The target is a GYD domain-containing protein from Pseudomonadota.

Target sequence: MLVTINISKGWKTWSEMAKGLEPQMNEQGAKMIWAGTNPDETAVYALIEAKDPSFVKSFGERADIIEIREAAGADVASTTVLTQIDEYYMG

Starting nanobody binder, numbered sequentially rather than by an antibody scheme: QWQLVESGGGLVQAGGSLRLSCTASGFTIENYIFGWYRQTAGNEREWVAFIFSPTTALYADSVKGRFTISRDNAKNTVYLQMNSLKPEDTAVYYCAALRPGSTDYSWGQGTPVTVSS

Backbone model:
Amino acid sequence: MLVTINISKGWKTWSEMAKGLEPQMNEQGAKMIWAGTNPDETAVYALIEAKDPSFVKSFGERADIIEIREAAGADVASTTVLTQIDEYYMG
Amino acid sequence: QWQLVESGGGLVQAGGSLRLSCTASGFTIENYIFGWYRQTAGNEREWVAFIFSPTTALYADSVKGRFTISRDNAKNTVYLQMNSLKPEDTAVYYCAALRPGSTDYSWGQGTPVTVSS
Repeated sequence: MLVTINISKGWKTWSEMAKGLEPQMNEQGAKMIWAGTNPDETAVYALIEAKDPSFVKSFGERADIIEIREAAGADVASTTVLTQIDEYYMG
Repeated sequence: QWQLVESGGGLVQAGGSLRLSCTASGFTIENYIFGWYRQTAGNEREWVAFIFSPTTALYADSVKGRFTISRDNAKNTVYLQMNSLKPEDTAVYYCAALRPGSTDYSWGQGTPVTVSS
């Protein structure tokens, strides 16, 4: 799944938060393949591979996870799944 | 057993300092997100600080510049250094951790802090 999220505290803060959530996501079969930001660091674009995409949504909407994401500058309400991705290439 | 134990709370005059500790047992704290929350009677727990790595920490606006969260992985302990304390900082302070495979925070039992004017 290809996801976008608006951010307000820059890429470093967001990406360190995302790294801290990896153990929780990986335990449930979800993995962030890559993520990046625009030059102004106002949004994140990420490819997430998941056995159960509905878990990714429910995990991101847990009250405790929302607090972590918002503290790191994520606009949780802006989280958008742009499309499902079944095939991708890593360069 | 997975446990978090807070300590270091107490009574302090306004302008004073306290250092809270949160010691983990049953797991190592490396790679975990830790936070401090506080709660007053009749209110919901309020976020105070998160630490994601030794170099990345975040603070609520009400404590920014006064409180510092840190971690010592060798001691399996997270700290909250609270400086320039105010009466409105009076609360029970809770340590919280996200563990792999957990669906909720792991919480300590809390340590009370009272700041007198």

Every structure and effect reported here comes from a computational prediction of the interface, not from measurement.

## Candidate 1: Y32K

Y32K places a lysine in the binder's CDR1, where the tyrosine has no consistent contact with the target. The substitution is predicted to be neutral, and the starting design remains the baseline. K32 does not engage the target either, which probably explains the tolerance, although nearby binder contacts with target E16 and P23 change.

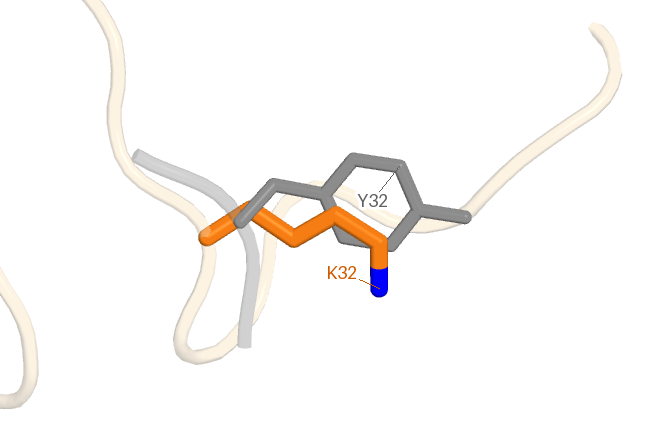
Y32K, with the old side chain in gray and the new in orange; target residues, blue in other close-ups, are too distant to be drawn. Only one of the repeated predictions is pictured each time, with dashes for its possible hydrogen bonds; only those that persist from model to model count as bonds in the text.

## Candidate 2: S53T and T56S

In CDR2, binder S53 hydrogen-bonds to target E16, and binder T56 rests against the same glutamate. Exchanging serine and threonine at these positions is predicted to be beneficial, and both substitutions enter the baseline. T53 only grazes target E16 and K19, S56 keeps the E16 contact, and the binder's G101 backbone gains a hydrogen bond to target E27. The loops may settle more favorably, but neither substitution can be credited alone.

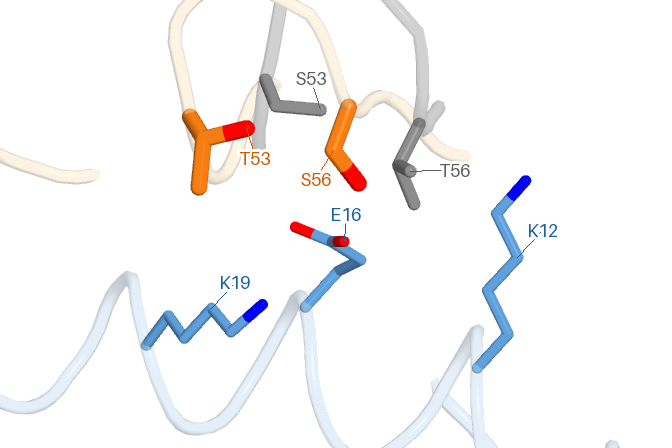
S53T and T56S with target K12, E16 and K19.

## Candidate 3: T55D and T103P

Binder T55 in CDR2 has no stable partner, while T103 in CDR3 hydrogen-bonds through its backbone to target R62. Together, T55D and T103P are predicted to be deleterious and are not retained. P103 preserves the R62 bond, but binder L98 and Y105 lose backbone bonds to target Q24 and D64. Proline may constrain CDR3 in this setting, and D55 brings a like charge to the edge of target E16.

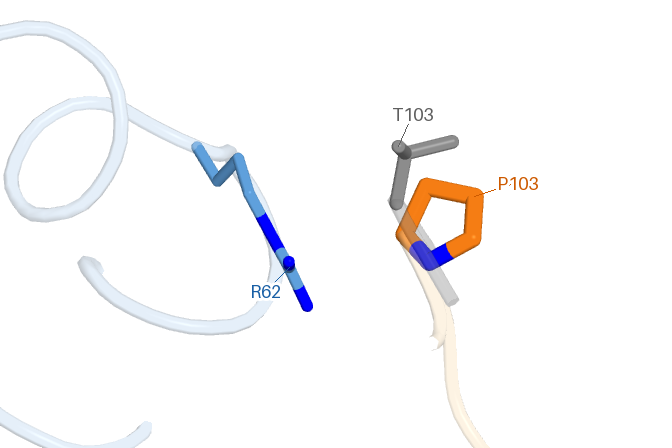
T103P with target R62.

## Candidate 4: F52H and T103I

F52H alters a CDR2 ring that lies against target E16, M17 and A72, and T103I changes the residue whose backbone bonds to target R62. The pair is predicted to be strongly deleterious, so the baseline stands. No reliable binding arrangement emerges from which to read contacts. A smaller, more polar ring plausibly suits the nonpolar M17 and A72 poorly, though T103I may also contribute.

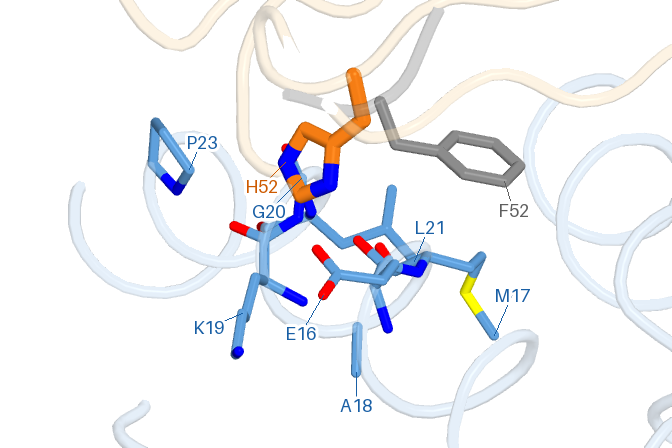
F52H laid onto the baseline pose, with target residues including E16, M17 and G20.

## Candidate 5: S56R, R99E and P100R

These substitutions each alter charge. Binder S56 contacts target E16, the R99 backbone bonds to target Q24, and P100 lightly brushes target Q24 and E27. The combination is predicted to be deleterious and is dropped. R56 forms a salt bridge with target E16 but also approaches the positive K19, while E99 and R100 make only marginal contact. The binder shifts, and its I33 leaves target G20 and L21, suggesting that the salt bridge does not repay the disruption.

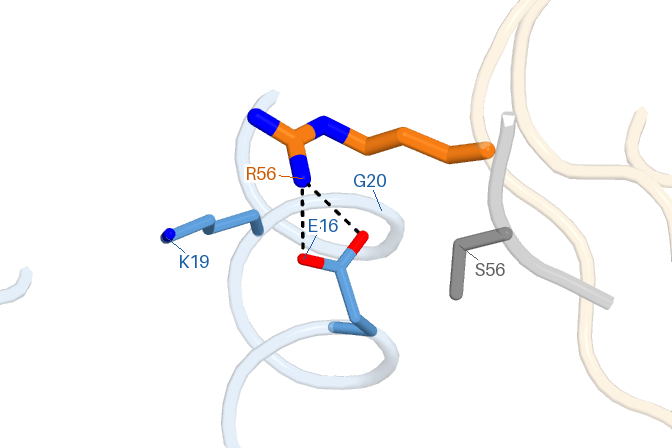
S56R with target E16, K19 and G20.

## Candidate 6: L58S and D104G

Binder L58 lies against target A71 and A72, and binder D104 sits near another acid, target D64. Changing them to serine and glycine is predicted to be beneficial, and both are carried forward. S58 still touches target A71 and hydrogen-bonds to its backbone and to K9. G104 makes a backbone bond to target D64, and binder F52 extends its contacts to target T13 and A71. Relief of charge repulsion and a closer CDR2 fit are both plausible causes.

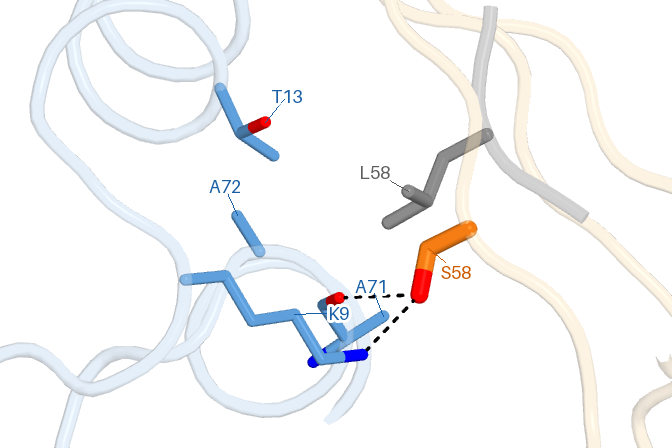
L58S with target K9, T13, A71 and A72.

## Candidate 7: F52V and T53D

Binder F52 now spans target T13, E16, M17, A71 and A72, while binder T53 hydrogen-bonds to the target backbone at E16 and G20. F52V with T53D is predicted to be strongly deleterious, leaving the baseline unchanged. The modelled complex is too uncertain to assign contacts. Valine probably cannot fill the ring's space, and aspartate may be repelled by target E16.

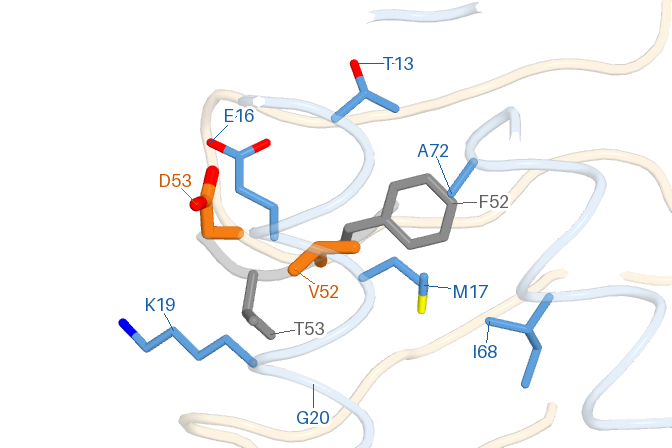
F52V and T53D with target residues including E16, M17, G20 and A72.

## Candidate 8: F52Y, G101S and Y105F

F52Y adds a hydroxyl to the ring between target M17 and A72, and G101S adds a side chain where the backbone bonds to target E27. Y105F alters a tyrosine that covers target D64 and I68 and hydrogen-bonds to E67 and the D64 backbone. The net effect is predicted to be neutral, and none is kept. Y52 bonds to the target backbone at I68 and A72, S101 touches target E27, and F105 retains the packing without the hydrogen bonds. Binder T53 loses bonds to the target backbone, so gains and losses may cancel.

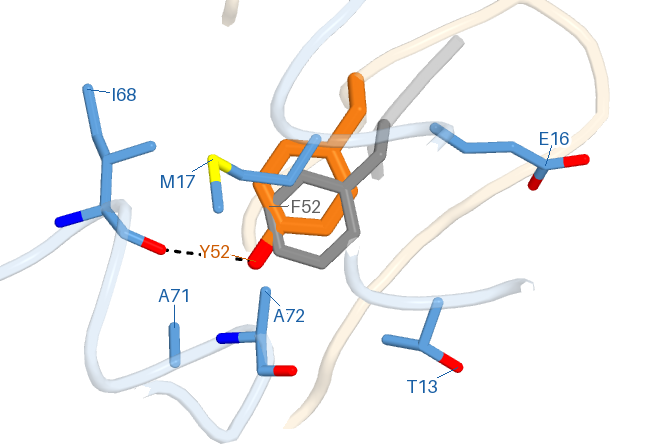
F52Y with target residues including M17, I68 and A72.

## Candidate 9: F52L, T53S and S58T

All three substitutions fall in CDR2. Binder F52 covers the patch around target M17 and A72, T53 bonds to the target backbone at E16 and G20, and S58 bonds to target K9 and A71. This candidate is predicted to be deleterious and is set aside. T58 reproduces the serine's contacts and S53 bonds to target E16, but L52 reaches only target E16 and M17. Reduced packing is a likely, though not isolated, cause.

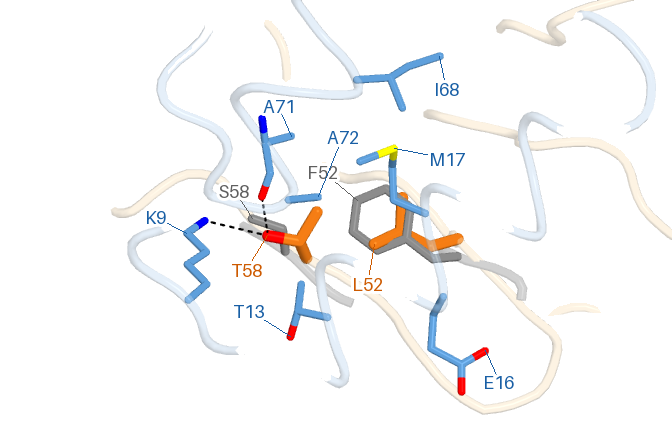
F52L and S58T with target residues including K9, E16, M17 and A71.

## Candidate 10: R99H

Binder R99 in CDR3 makes only glancing contact with target Q24 in the current baseline. Its replacement by histidine is predicted to be deleterious, so arginine stays. H99 touches Q24 just as lightly, and the contacts do not explain the difference.

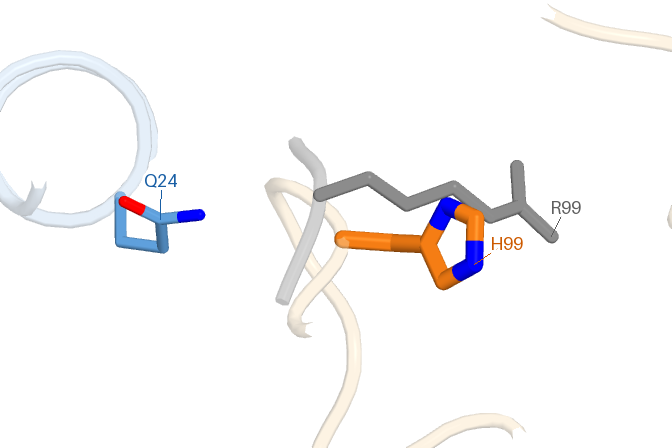
R99H with target Q24.

## Candidate 11: F52Y, L98N and G101T

F52Y again modifies the ring beside target M17 and A72. Binder L98 rests on target Q24 and I68, and the G101 backbone bonds to target E27. The three substitutions are predicted to be deleterious together and are not adopted. Y52 contacts target E16, M17 and I68, N98 bonds to target Q24 while still touching I68, and T101 has no lasting contact. Because tyrosine also appears in a neutral candidate, suspicion falls on the lost E27 bond or the polar residue beside I68.

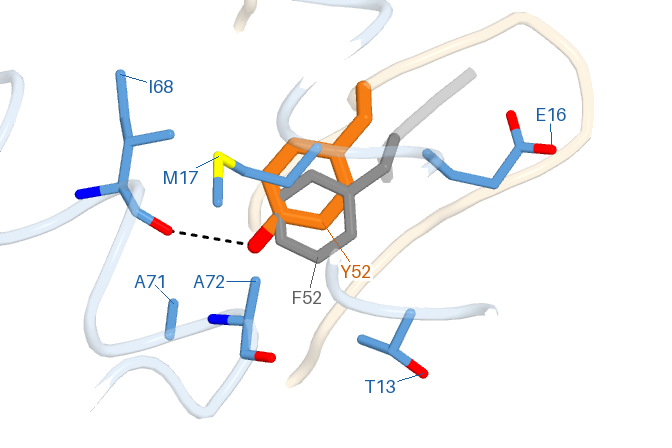
F52Y with target residues including E16, M17 and I68.

## Candidate 12: F52N, S58A and T103I

F52N puts an amide in place of the ring on target M17 and A72, and S58A removes the hydroxyl that bonds to target K9 and A71. T103I changes a residue that now only skims target R62 and D64. The result is predicted to be strongly deleterious, and the baseline holds. The binder cannot be placed with confidence. As with histidine and valine at position 52, loss of the large hydrophobic ring is a reasonable explanation, subject to the accompanying changes.

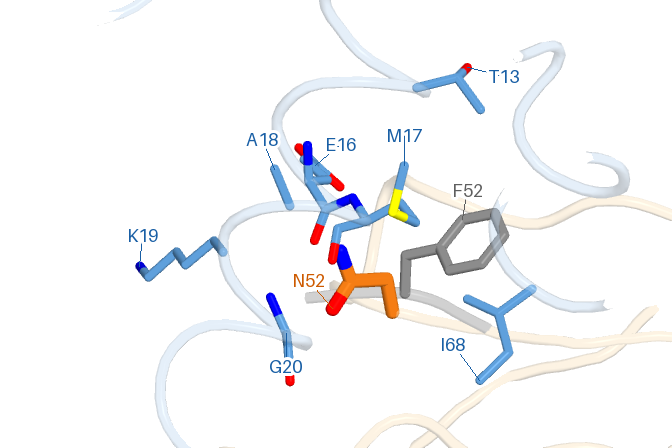
F52N laid onto the baseline pose, with target residues including T13, E16, M17 and I68.

## Candidate 13: P54G

Binder P54 in CDR2 sits against target E16. Glycine here is predicted to be beneficial and joins the baseline. The G54 backbone hydrogen-bonds to E16, binder T53 gains packing against target E16 and K19, and binder T55 bonds to target K12, although a few other contacts lapse. Removing the proline ring frees a backbone NH and adds flexibility, which probably lets the loop close around the glutamate.

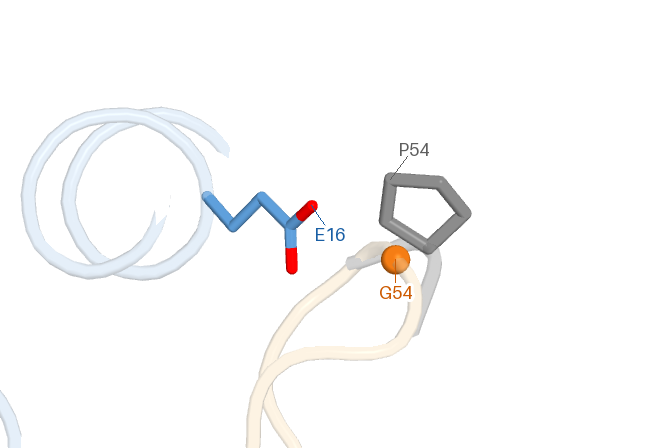
P54G with target E16.

## Candidate 14: S56N and S58M

Both substitutions enlarge binder serines: S56 hydrogen-bonds to target K12, T13 and E16, and S58 to target K9 and the A71 backbone. The pair is predicted to be strongly deleterious and is discarded. N56 keeps a side-chain bond only to T13, along with its backbone bond to E16. M58 touches target K9, T13 and A71 without hydrogen bonding. Binder F52 also loses target A71, consistent with added bulk disturbing the fit of CDR2.

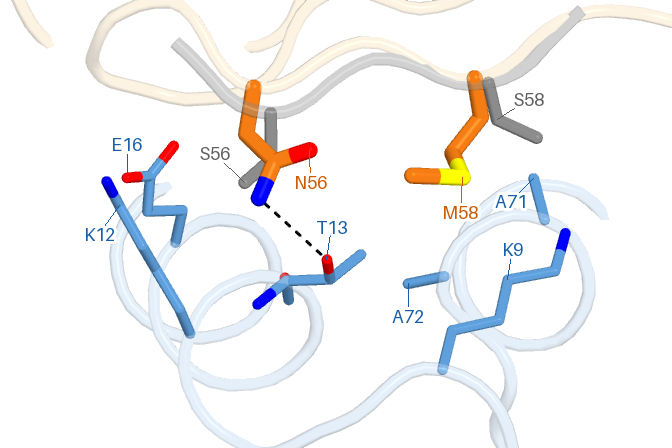
S56N and S58M with target residues including K9, K12, T13, E16 and A71.

## Candidate 15: T55D, S102E and T103P

Binder T55 now bonds to target K12 and, through its backbone, to E16. Binder S102 and T103 lie at the fringe of the interface near target R62. The three substitutions are predicted to be beneficial and all pass into the baseline. D55 and P103 make little contact, but the E102 and G104 backbones bond to target Q24, and binder L98 reaches target L21. Binder S58 loses its bond to target K9.

A better seated CDR3 may account for the gain. T55D and T103P are unfavorable as a pair in candidate 3, so the reversal could reflect S102E or the intervening baseline changes.

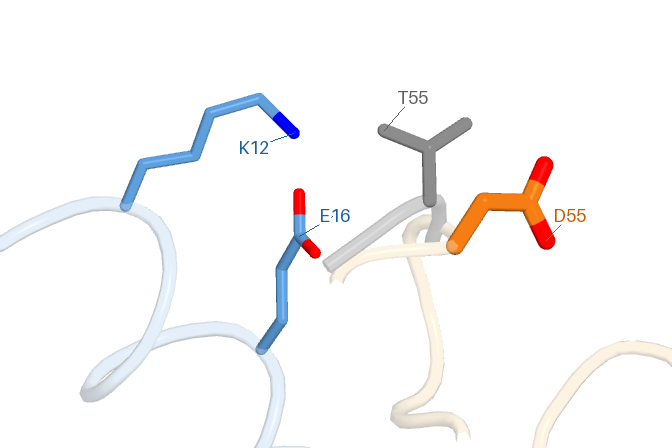
T55D with target K12 and E16.

## Candidate 16: S58A

Binder S58 touches target A71 and hydrogen-bonds to its backbone. Alanine is predicted to be neutral, and the baseline keeps serine. A58 preserves the packing without the bond, suggesting that small size matters more than the hydroxyl in this baseline.

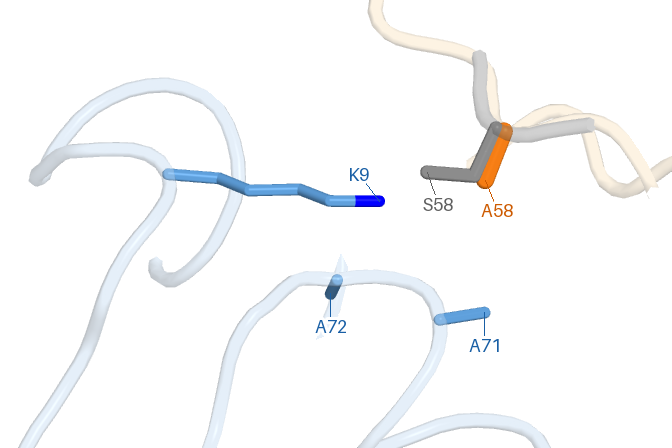
S58A with target K9, A71 and A72.

## Candidate 17: T53F and S56M

Binder T53 bonds to the backbone of target E16 and leans on K19, while binder S56 bonds to target K12 and E16. Larger hydrophobic residues at both positions are predicted to be deleterious and are not retained. F53 and M56 lie along the same helix and keep their backbone bonds to target E16, but the side-chain hydrogen bonds disappear. Nonpolar contact appears to be a poor substitute on this charged surface.

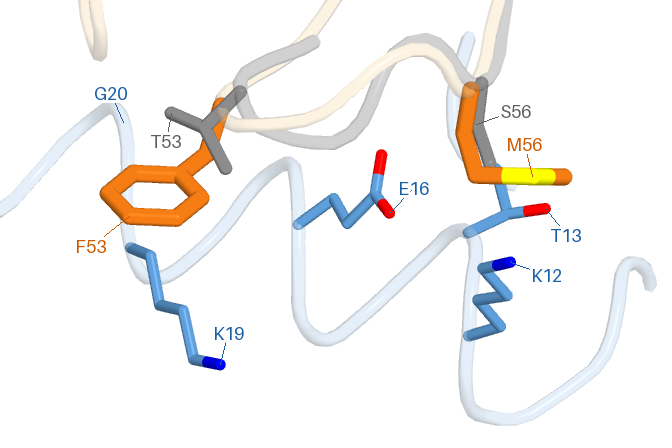
T53F and S56M with target residues including K12, T13, E16 and K19.

## Final design

The best design is candidate 15, which carries S53T, P54G, T55D, T56S, L58S, S102E, T103P and D104G. It is predicted to be far better than the start, and its interface is modelled with confidence.

Final sequence: QWQLVESGGGLVQAGGSLRLSCTASGFTIENYIFGWYRQTAGNEREWVAFIFTGDSASYADSVKGRFTISRDNAKNTVYLQMNSLKPEDTAVYYCAALRPGEPGYSWGQGTPVTVSS

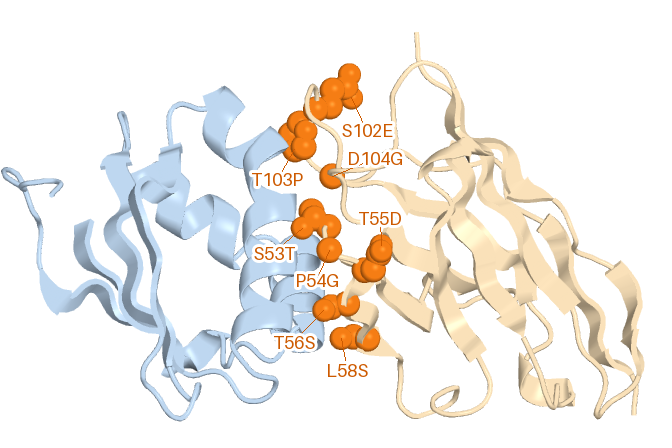
The final complex, with the target in pale blue, the binder in pale orange and side chains that differ from the start as orange spheres.

## What the target wants from a binder

The predictions favor a hydrophobic center against the target's helices. Binder F52 spans target T13, E16, M17, A71 and A72, and every candidate with a smaller residue there fares worse, although each carries other changes. Tyrosine is tolerated in one combination. Binder I33, W47, F50, L98 and Y105 extend the packing across target M17, L21, I65, I68 and A71, while framework Y37 hydrogen-bonds to target E67. Of these, binder positions 33, 37, 47 and 50 are never varied.

Around target K12 and E16, the favored CDR2 is compact and able to hydrogen-bond, with threonine at 53, glycine at 54 and serine at 56. P54G is the only gain isolated by a single substitution. Position 58, facing target A71, does well with serine or alanine.

In CDR3, the predictions favor backbone hydrogen bonds to target Q24 and E27, arginine at 99, and glycine rather than an acid at 104, near target D64. They argue against shrinking the ring at 52 and against bulky side chains at 53, 56 or 58, even when these offer a new salt bridge or additional packing.